Contacts between a helical minibinder and a putative gamma-glutamylcyclotransferase

The binder covers a surface of helices and loops on a putative gamma-glutamylcyclotransferase from Sordariomycetes, where aromatic and aliphatic side chains lie among mostly acidic neighbours. Every structure here, and every gain, loss or tie, is computed rather than measured.

Target sequence: MAASSQPRPLFVYGTLRALPLLAWALTGDATKISTVEAFVHPAKVSGYARYTVNYRDYPAVIKKDDHEVDGFILLLETKSQRKKLDDFEGDLYTPTAILATLDDGTTMEADIYLWGGDFEALSTEPWELDTFIKERLEDWLDLFEGMELVGESDTE

Starting binder, 81 residues: SLSPDELIEAFDRIARRKGVPWITLLHLAGSDAEKAQELLRRVLKFLKGRLTPEEREIIERAIEFAKDGERFRAAMAEVLR

Predicted starting complex, target first:
Amino acid sequence: MAASSQPRPLFVYGTLRALPLLAWALTGDATKISTVEAFVHPAKVSGYARYTVNYRDYPAVIKKDDHEVDGFILLLETKSQRKKLDDFEGDLYTPTAILATLDDGTTMEADIYLWGGDFEALSTEPWELDTFIKERLEDWLDLFEGMELVGESDTE
Amino acid sequence: SLSPDELIEAFDRIARRKGVPWITLLHLAGSDAEKAQELLRRVLKFLKGRLTPEEREIIERAIEFAKDGERFRAAMAEVLR
Repeated sequence: MAASSQPRPLFVYGTLRALPLLAWALTGDATKISTVEAFVHPAKVSGYARYTVNYRDYPAVIKKDDHEVDGFILLLETKSQRKKLDDFEGDLYTPTAILATLDDGTTMEADIYLWGGDFEALSTEPWELDTFIKERLEDWLDLFEGMELVGESDTE
Repeated sequence: SLSPDELIEAFDRIARRKGVPWITLLHLAGSDAEKAQELLRRVLKFLKGRLTPEEREIIERAIEFAKDGERFRAAMAEVLR
């Protein structure tokens, strides 16, 4: 489906935009921020809206005309990196093809993690990255302290 | 009153509904008894203020059950299937 050796570009709009968390998810080491910044390209996607999910720290995106979601495109190098992020996000999201617009105005076909759970779990409140970073990111990193990346071990 | 399988099913529902990252649940299924108990205690800390007394009791009972590492891992693997 994707190019022979590279995964499709991936648009992230939620907690993986917190670079320490992205670093942990890709490398197991939240301090490797400069390593993962190389993959990051600011972008936006039209026709979708980002909402908070009740009782959770992460947001969801659903189709919504006349709305736009800011985030960034990850240009990952390996399918293993993509699998780690798919495993990080879990089964509540369905990767779905979209067209993203980069800061320079060019467009790029990418995947987005579309909400696959109950719509009743979503609120009408906008989700804010800065609030997550300020209030919850440390708790997430503490939860993962000393944890090895698991998705690769279960599947090889 | 709850069997071990029912206990872990209840824990799984609480964890998913309260936003425990899915990768944490996957790691629990691969952990020995000591690591599982430690990780479950981290889950309690991660969720403090969001749990009813009944929900907290379920997680505390899961911590006790995790002492039986093989049965705990088997039950976790089942709910992740």

In the starting model, the binder's second helix and the loop before it lie against target Trp24, Trp140, Leu143, Phe144, Met147 and Val150. Its first helix reaches target Arg56 and Asp91, and its third runs alongside the target's stretch from Arg136 to Met147. All changes are in the binder, and each mutant is built on the running best, initially this design.

1. As the model sees it, Arg17Lys/Pro21Asp/His27Leu is a large loss for binding. Loop residue Pro21 rests on target Trp140, Leu143 and Phe144, whereas aspartate leaves them to hydrogen-bond with Tyr58. Lys17 keeps the backbone hydrogen bond to target Arg56, and Leu27 gains Trp24 and Phe144 but gives up Val150. Putting a charge beside a hydrophobic patch is a plausible cause, though no change is isolated.

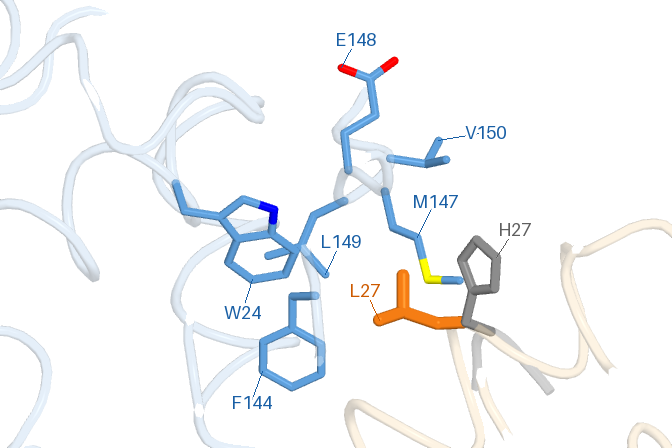
His27Leu near target Trp24, Phe144, Met147 and Val150, with the old side chain gray, the new one orange and target residues blue. Each close-up shows one of several predicted models, with close polar atoms joined by dashes; some don't hold up in repeat predictions, and the text doesn't count them.

2. Benchmarked against the running best, Gly19Leu/Thr24Ile/Arg42Asn ranks far lower for predicted binding. Leu19 adds contact with target Tyr55 and Arg56, and Ile24 with Leu143 and Phe144. In the third helix, however, the short Asn42 loses arginine's hydrogen bonds to the backbone of target Leu143 and Glu145. Binder Arg16 also loses its salt bridge to target Asp91. The added packing apparently fails to compensate.

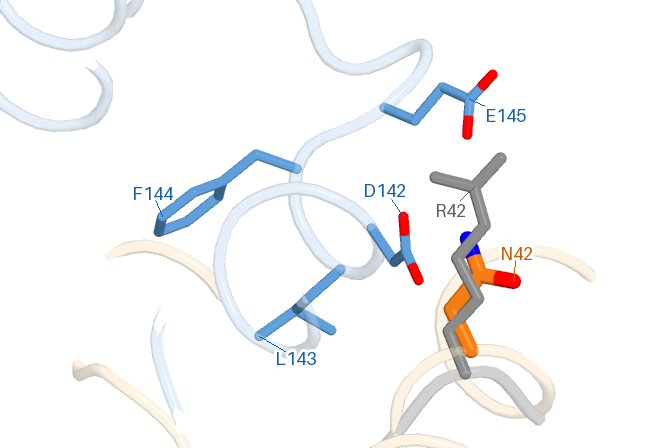
Arg42Asn beside target Asp142, Leu143, Phe144 and Glu145.

3. The predicted outcome of Lys18Arg/Thr24Val/Arg42Lys for engagement of the target is an improvement. In the second helix, valine replaces threonine's hydroxyl with a methyl and extends its contact from target Met147 to Leu143 and Phe144, plausibly suiting this oily patch without extra bulk. Lys42 still lies on target Leu143 and bonds to the Glu145 backbone, while position 18 remains peripheral. All three changes carry forward as the running best.

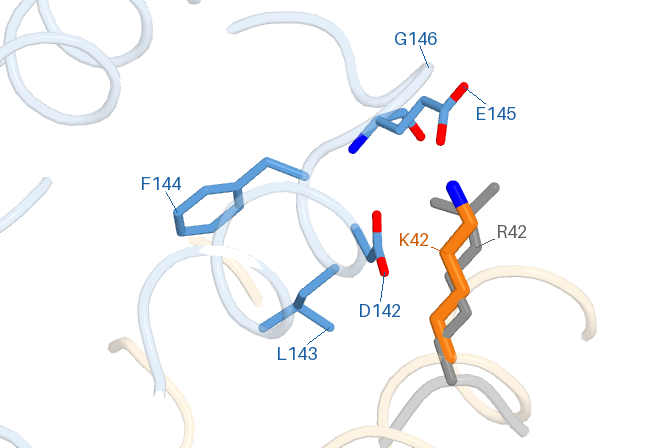
Arg42Lys beside the target segment from Asp142 to Gly146.

4. Once Trp22Tyr/Phe46Arg/Arg50Gln is in the sequence, affinity is expected to be much lower. Phe46, in the third helix, covers target Asp139, Trp140 and Leu143. Arginine abandons them, pairing with Asp57 while approaching the like charge of Arg136. Gln50 gives up its position's own bridge to target Asp57, and Tyr22 retains only Gly90. A relocated salt bridge seems a poor substitute for aromatic packing.

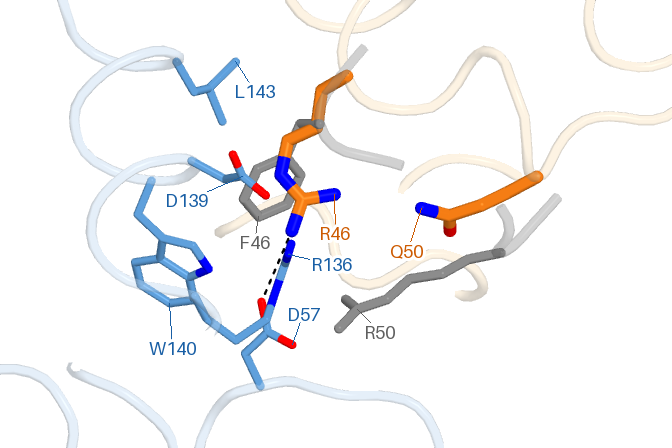
Phe46Arg and Arg50Gln with target Asp57, Arg136, Trp140 and Leu143.

5. Relative to the running best, Arg16Leu/Ile23Ala/Arg50Lys makes the modelled interaction weaker. Ile23 reaches from the second helix to target Trp24, Phe88, Phe144 and Val150, but alanine touches only Val150. Leu16 keeps its backbone bond to target Arg56 yet cannot pair with Asp91, and Lys50 loses Asp57 while staying near positive Arg136. Each change removes something, so any could contribute.

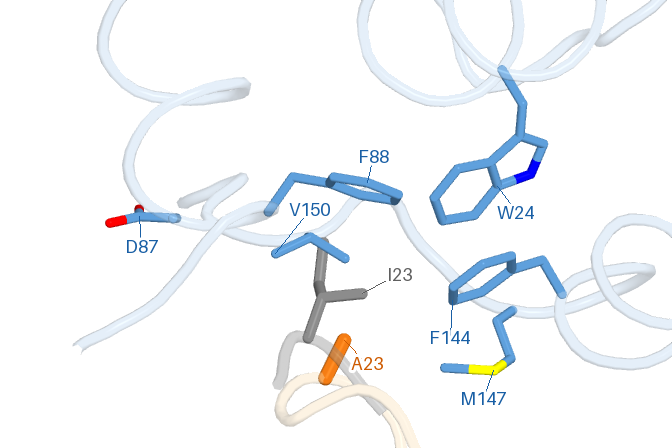
Ile23Ala among target Trp24, Phe88, Phe144 and Val150.

6. In the model's view, Arg17Gly/Arg18Leu/Val24Ser is a severe loss for binding. The mutant cannot be placed reliably on the target, so its contacts are unknown. Both arginines previously only graze the target, whereas Val24 sits on Leu143, Phe144 and Met147. A small polar serine may suit that patch poorly, and glycine may loosen the first helix.

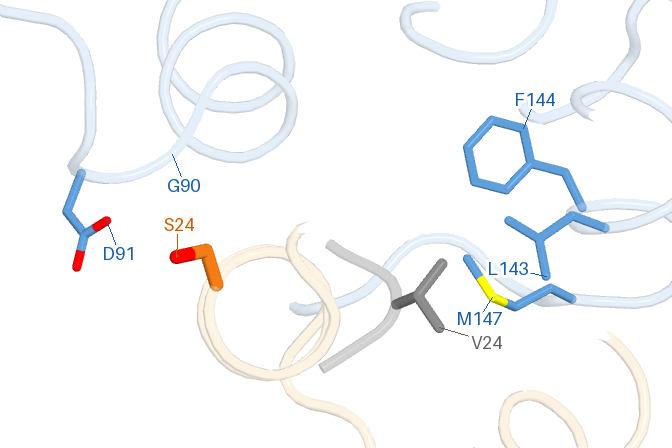
Val24Ser, laid onto the earlier design's pose, near target Leu143, Phe144 and Met147.

7. Set against the running best, Pro21Asp/Val24Leu/Arg50Lys ranks far lower for predicted binding. The binder shifts, and neither Asp21 nor Leu24 holds on to the patch around target Leu143 and Phe144. Binder Ile23 also leaves target Trp24, although Lys50 now pairs with Asp57. The charge at 21 or the bulk at 24 could be what dislodges the binder.

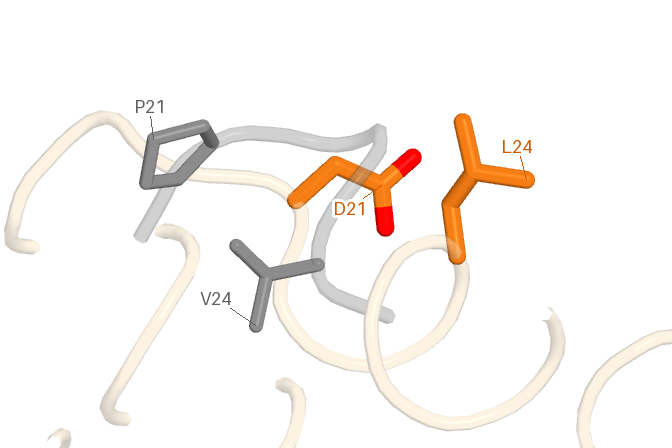
Pro21Asp and Val24Leu with the old binder laid onto the new pose, where no target residue is close enough to be drawn.

8. For engagement of the target, the computed outcome of Arg13Glu/Trp22Arg/Lys42Gln is essentially no change. Position 13 makes no lasting contact either way. Where Trp22 lies on target Asp87, Gly90 and Asp91, arginine bridges to Asp91 and touches Glu89, Gly90 and Leu92. Gln42 loses the bond to the target's Glu145 backbone. Gain and loss may cancel, or neither may matter much, and the running best stands.

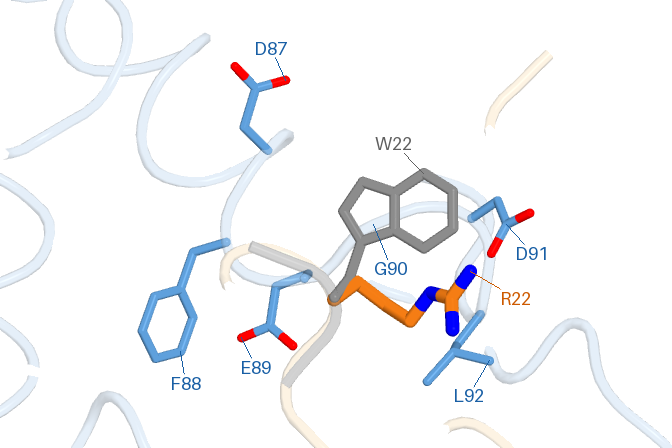
Trp22Arg beside the target segment from Asp87 to Leu92.

9. With Trp22His/His27Arg/Gly30Gln in the sequence, predicted affinity is higher. All three lie in the second helix. Arg27 stays on target Met147 and forms a salt bridge with Glu148, while Gln30 adds contact with Val150. The smaller His22 touches only target Gly90, and binder Ile23 and Leu26 now reach Asp87. Glutamine may also steady the helix better than glycine. Credit belongs to the set, which becomes the running best.

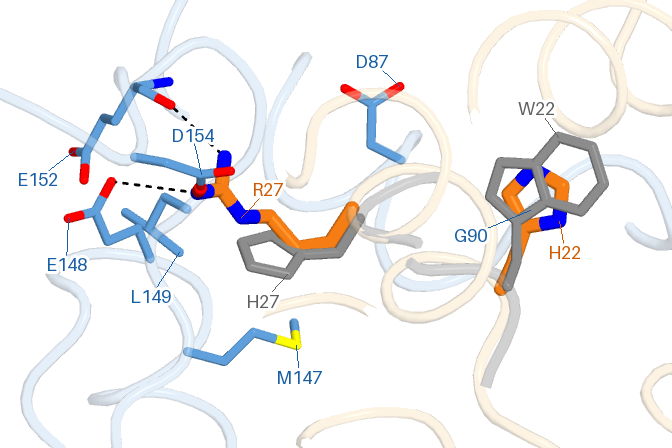
His27Arg and Trp22His with target Asp87, Gly90, Met147 and Glu148.

10. Compared with the running best, Arg17Thr/Arg18Glu/Gly19Pro makes the predicted interaction much weaker. These residues close the first helix and previously only skim the target. Thr17 and Glu18 gain hydrogen bonds involving target Arg56, Tyr58 and Asp91, but Glu18 approaches the negative charge of Asp91, and binder Ile23 loses target Met147. Repulsion, or a turn strained by proline, may outweigh the new bonds.

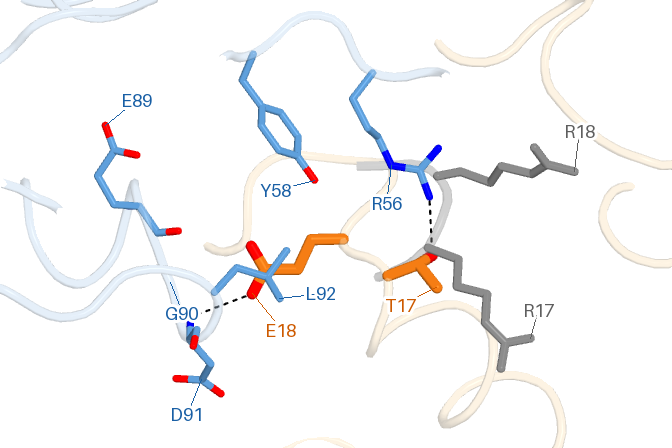
Arg18Glu and Arg17Thr near target Arg56, Tyr58, Asp91 and Leu92, with the old binder laid onto the new pose.

11. By the model's reckoning, Arg18Gln/Lys42Glu/Arg50Met is a large loss for binding. Gln18 remains marginal, Glu42 loses the bond to the target's Glu145 backbone, and Met50 lets go of Asp57 and Arg136. Binder Arg27 also parts from target Glu148. Removing three positive charges and adding a negative one probably suits this acidic surface badly.

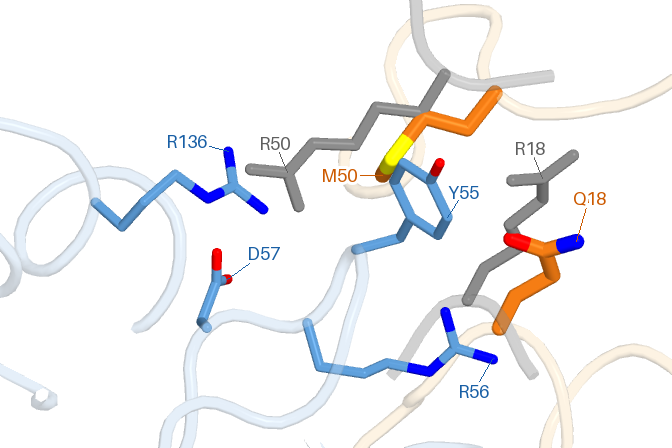
Arg50Met and Arg18Gln with target Tyr55, Arg56, Asp57 and Arg136.

12. Benchmarked against the running best, Arg18Met/Gln30Arg/Lys42Phe ranks far lower for modelled binding. Met18 stays at the fringe, and Arg30 leaves target Val150. Phe42, unable to donate a side-chain hydrogen bond, trades target Leu143 and Glu145 for Gly146. Binder Ile23 loses target Asp87 and Val150 too, suggesting that the disturbance spreads into the hydrophobic centre.

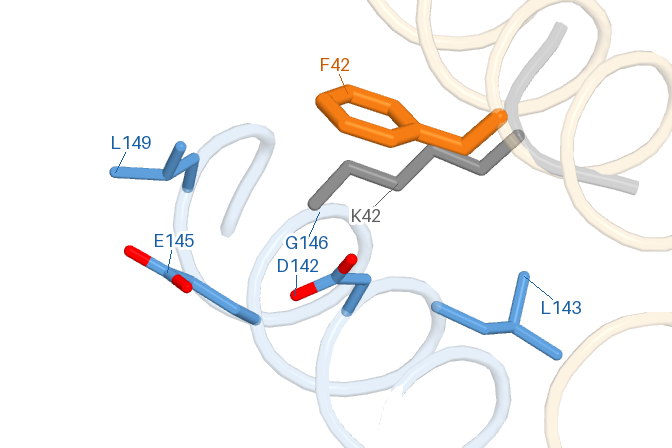
Lys42Phe near target Leu143, Glu145 and Gly146.

13. The expected outcome of Arg27Val/Lys35Glu/Lys42Arg for engagement of the target is a loss. Val27 keeps target Met147 but not Glu148, and Arg42 bonds to the backbone of Asp142 and Glu145. Position 35 has no stable contact, although its charge reversal may be unwelcome near an acidic partner. Binder Arg16 loses target Asp91, and Ile23 loses Asp87 and Phe88 while gaining Leu149, so the cost may be indirect.

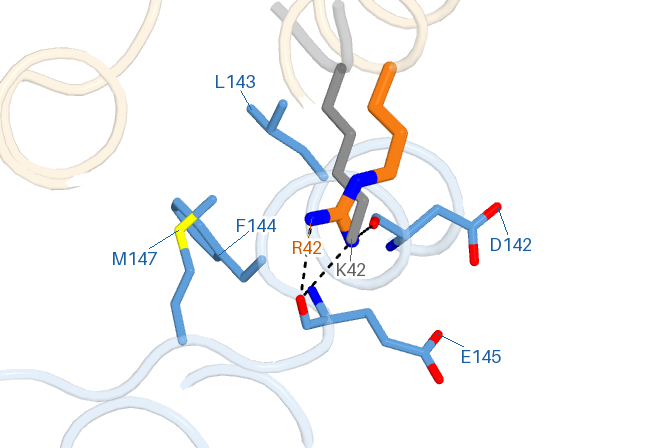
Lys42Arg alongside target Asp142, Leu143, Phe144, Glu145 and Met147.

14. Once Ser31Leu/Asp32Ser/Leu39Phe is in the sequence, computed affinity is lower. Loop positions 31 and 32 stay clear of the target. In the third helix, Phe39 keeps leucine's contact with target Met147 and adds Gly146, but binder Ile23 loses Met147 and Arg50 loses its packing against Arg136. The ring may crowd its neighbours, though the contacts give no firm explanation.

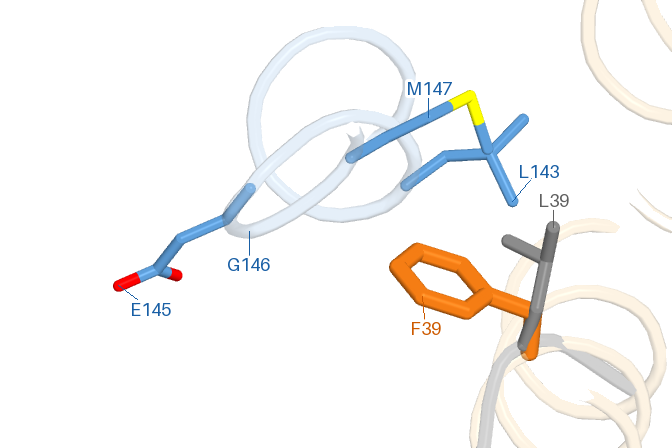
Leu39Phe near target Leu143, Glu145, Gly146 and Met147.

15. Relative to the running best, Arg27Ser/Gln30Lys/Asp32Ser makes the predicted interaction neither appreciably stronger nor weaker. Ser27 retains target Met147 without the Glu148 salt bridge, Lys30 merely brushes Val150, and Ser32 remains out of contact. The bridge and the Val150 contact gained in mutant 9 therefore look dispensable. The running best is kept.

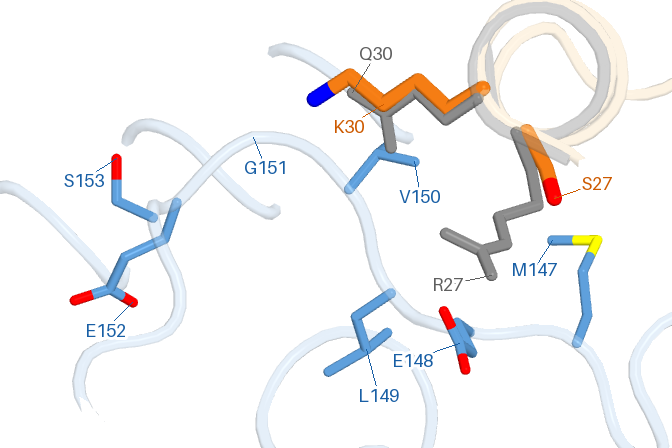
Arg27Ser and Gln30Lys beside the target loop from Met147 to Ser153.

16. As the model sees it, Pro21Glu/Lys42Arg/Phe46Met is a heavy loss for binding. Glu21 keeps target Trp140 and Phe144 but loses Leu143, Met46 loses Asp139, and Arg42 preserves lysine's contacts. Binder Arg16 and Ile23 also surrender contacts around target Asp87, Phe88 and Asp91. Flexible chains, one charged, probably fit the Trp140 region less well than the two rings they replace.

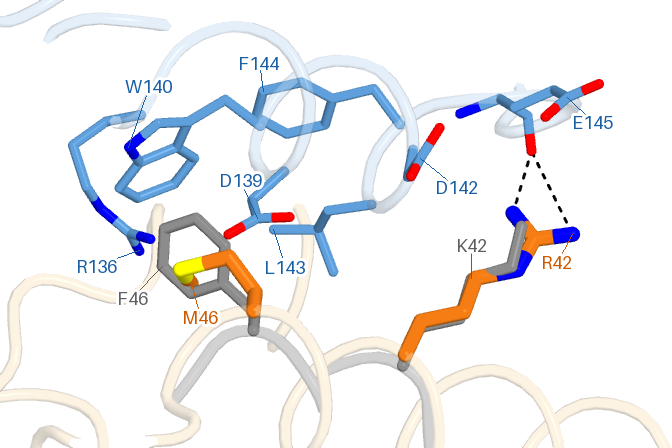
Phe46Met and Lys42Arg with target Asp139, Trp140, Leu143 and Glu145.

17. Set against the running best, Arg27Ser/Gln30Arg/Lys42Arg ranks about equally for predicted binding. Ser27 again forgoes target Glu148, Arg30 lies on Val150, and Arg42 contacts Leu143 while bonding to the Glu145 backbone. Arginine is thus tolerated at 30 and 42, which points toward the accompanying changes in mutants 12, 13 and 16. These changes are not carried forward.

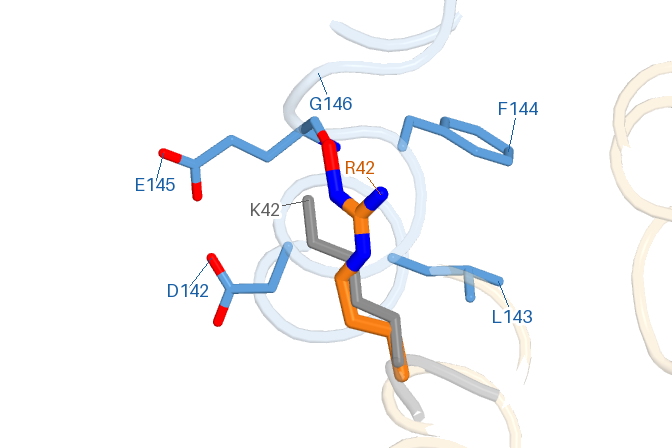
Lys42Arg against the target segment from Asp142 to Gly146.

The best design overall is mutant 9, predicted to bind better than the start and with a confidently modelled interface. It carries Lys18Arg/Trp22His/Thr24Val/His27Arg/Gly30Gln/Arg42Lys.

Final binder: SLSPDELIEAFDRIARRRGVPHIVLLRLAQSDAEKAQELLRKVLKFLKGRLTPEEREIIERAIEFAKDGERFRAAMAEVLR

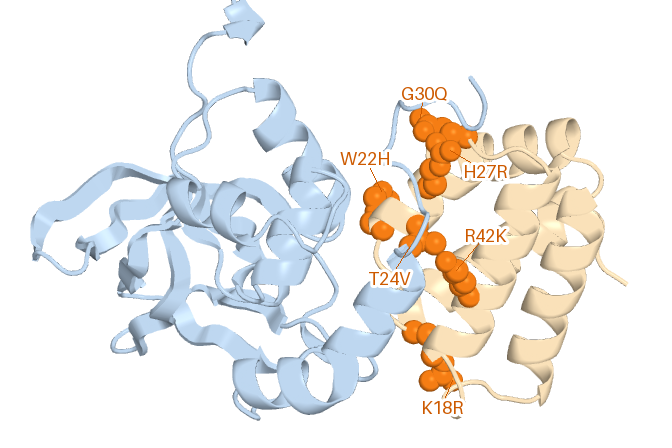
The whole final complex, with the target pale blue, the binder pale orange and side chains that differ from the start as orange spheres.

Because changes always come in groups, each positional preference is an inference. The predictions favor a closely fitted hydrophobic centre: binder Pro21 and Phe46 on target Trp140 and Leu143, Ile23 against Trp24, Phe88 and Phe144, and Leu39 on Met147. At binder position 24 they favor compact valine, since mutants with serine, leucine or isoleucine all fare much worse.

Around this centre they favor positive charge: binder Arg16 for target Asp91, Arg50 for Asp57, and lysine or arginine at 42 for the Glu145 backbone, although glutamine passes there in one mutant. Binder positions 22, 27 and 30 accept several polar or basic side chains, and the bridge to target Glu148 appears optional. The predictions argue against acids at binder positions 18, 21 and 42, against shrinking Ile23 or replacing Phe46, and against remodelling the turn at 17 to 19, where new contacts accompany large computed losses.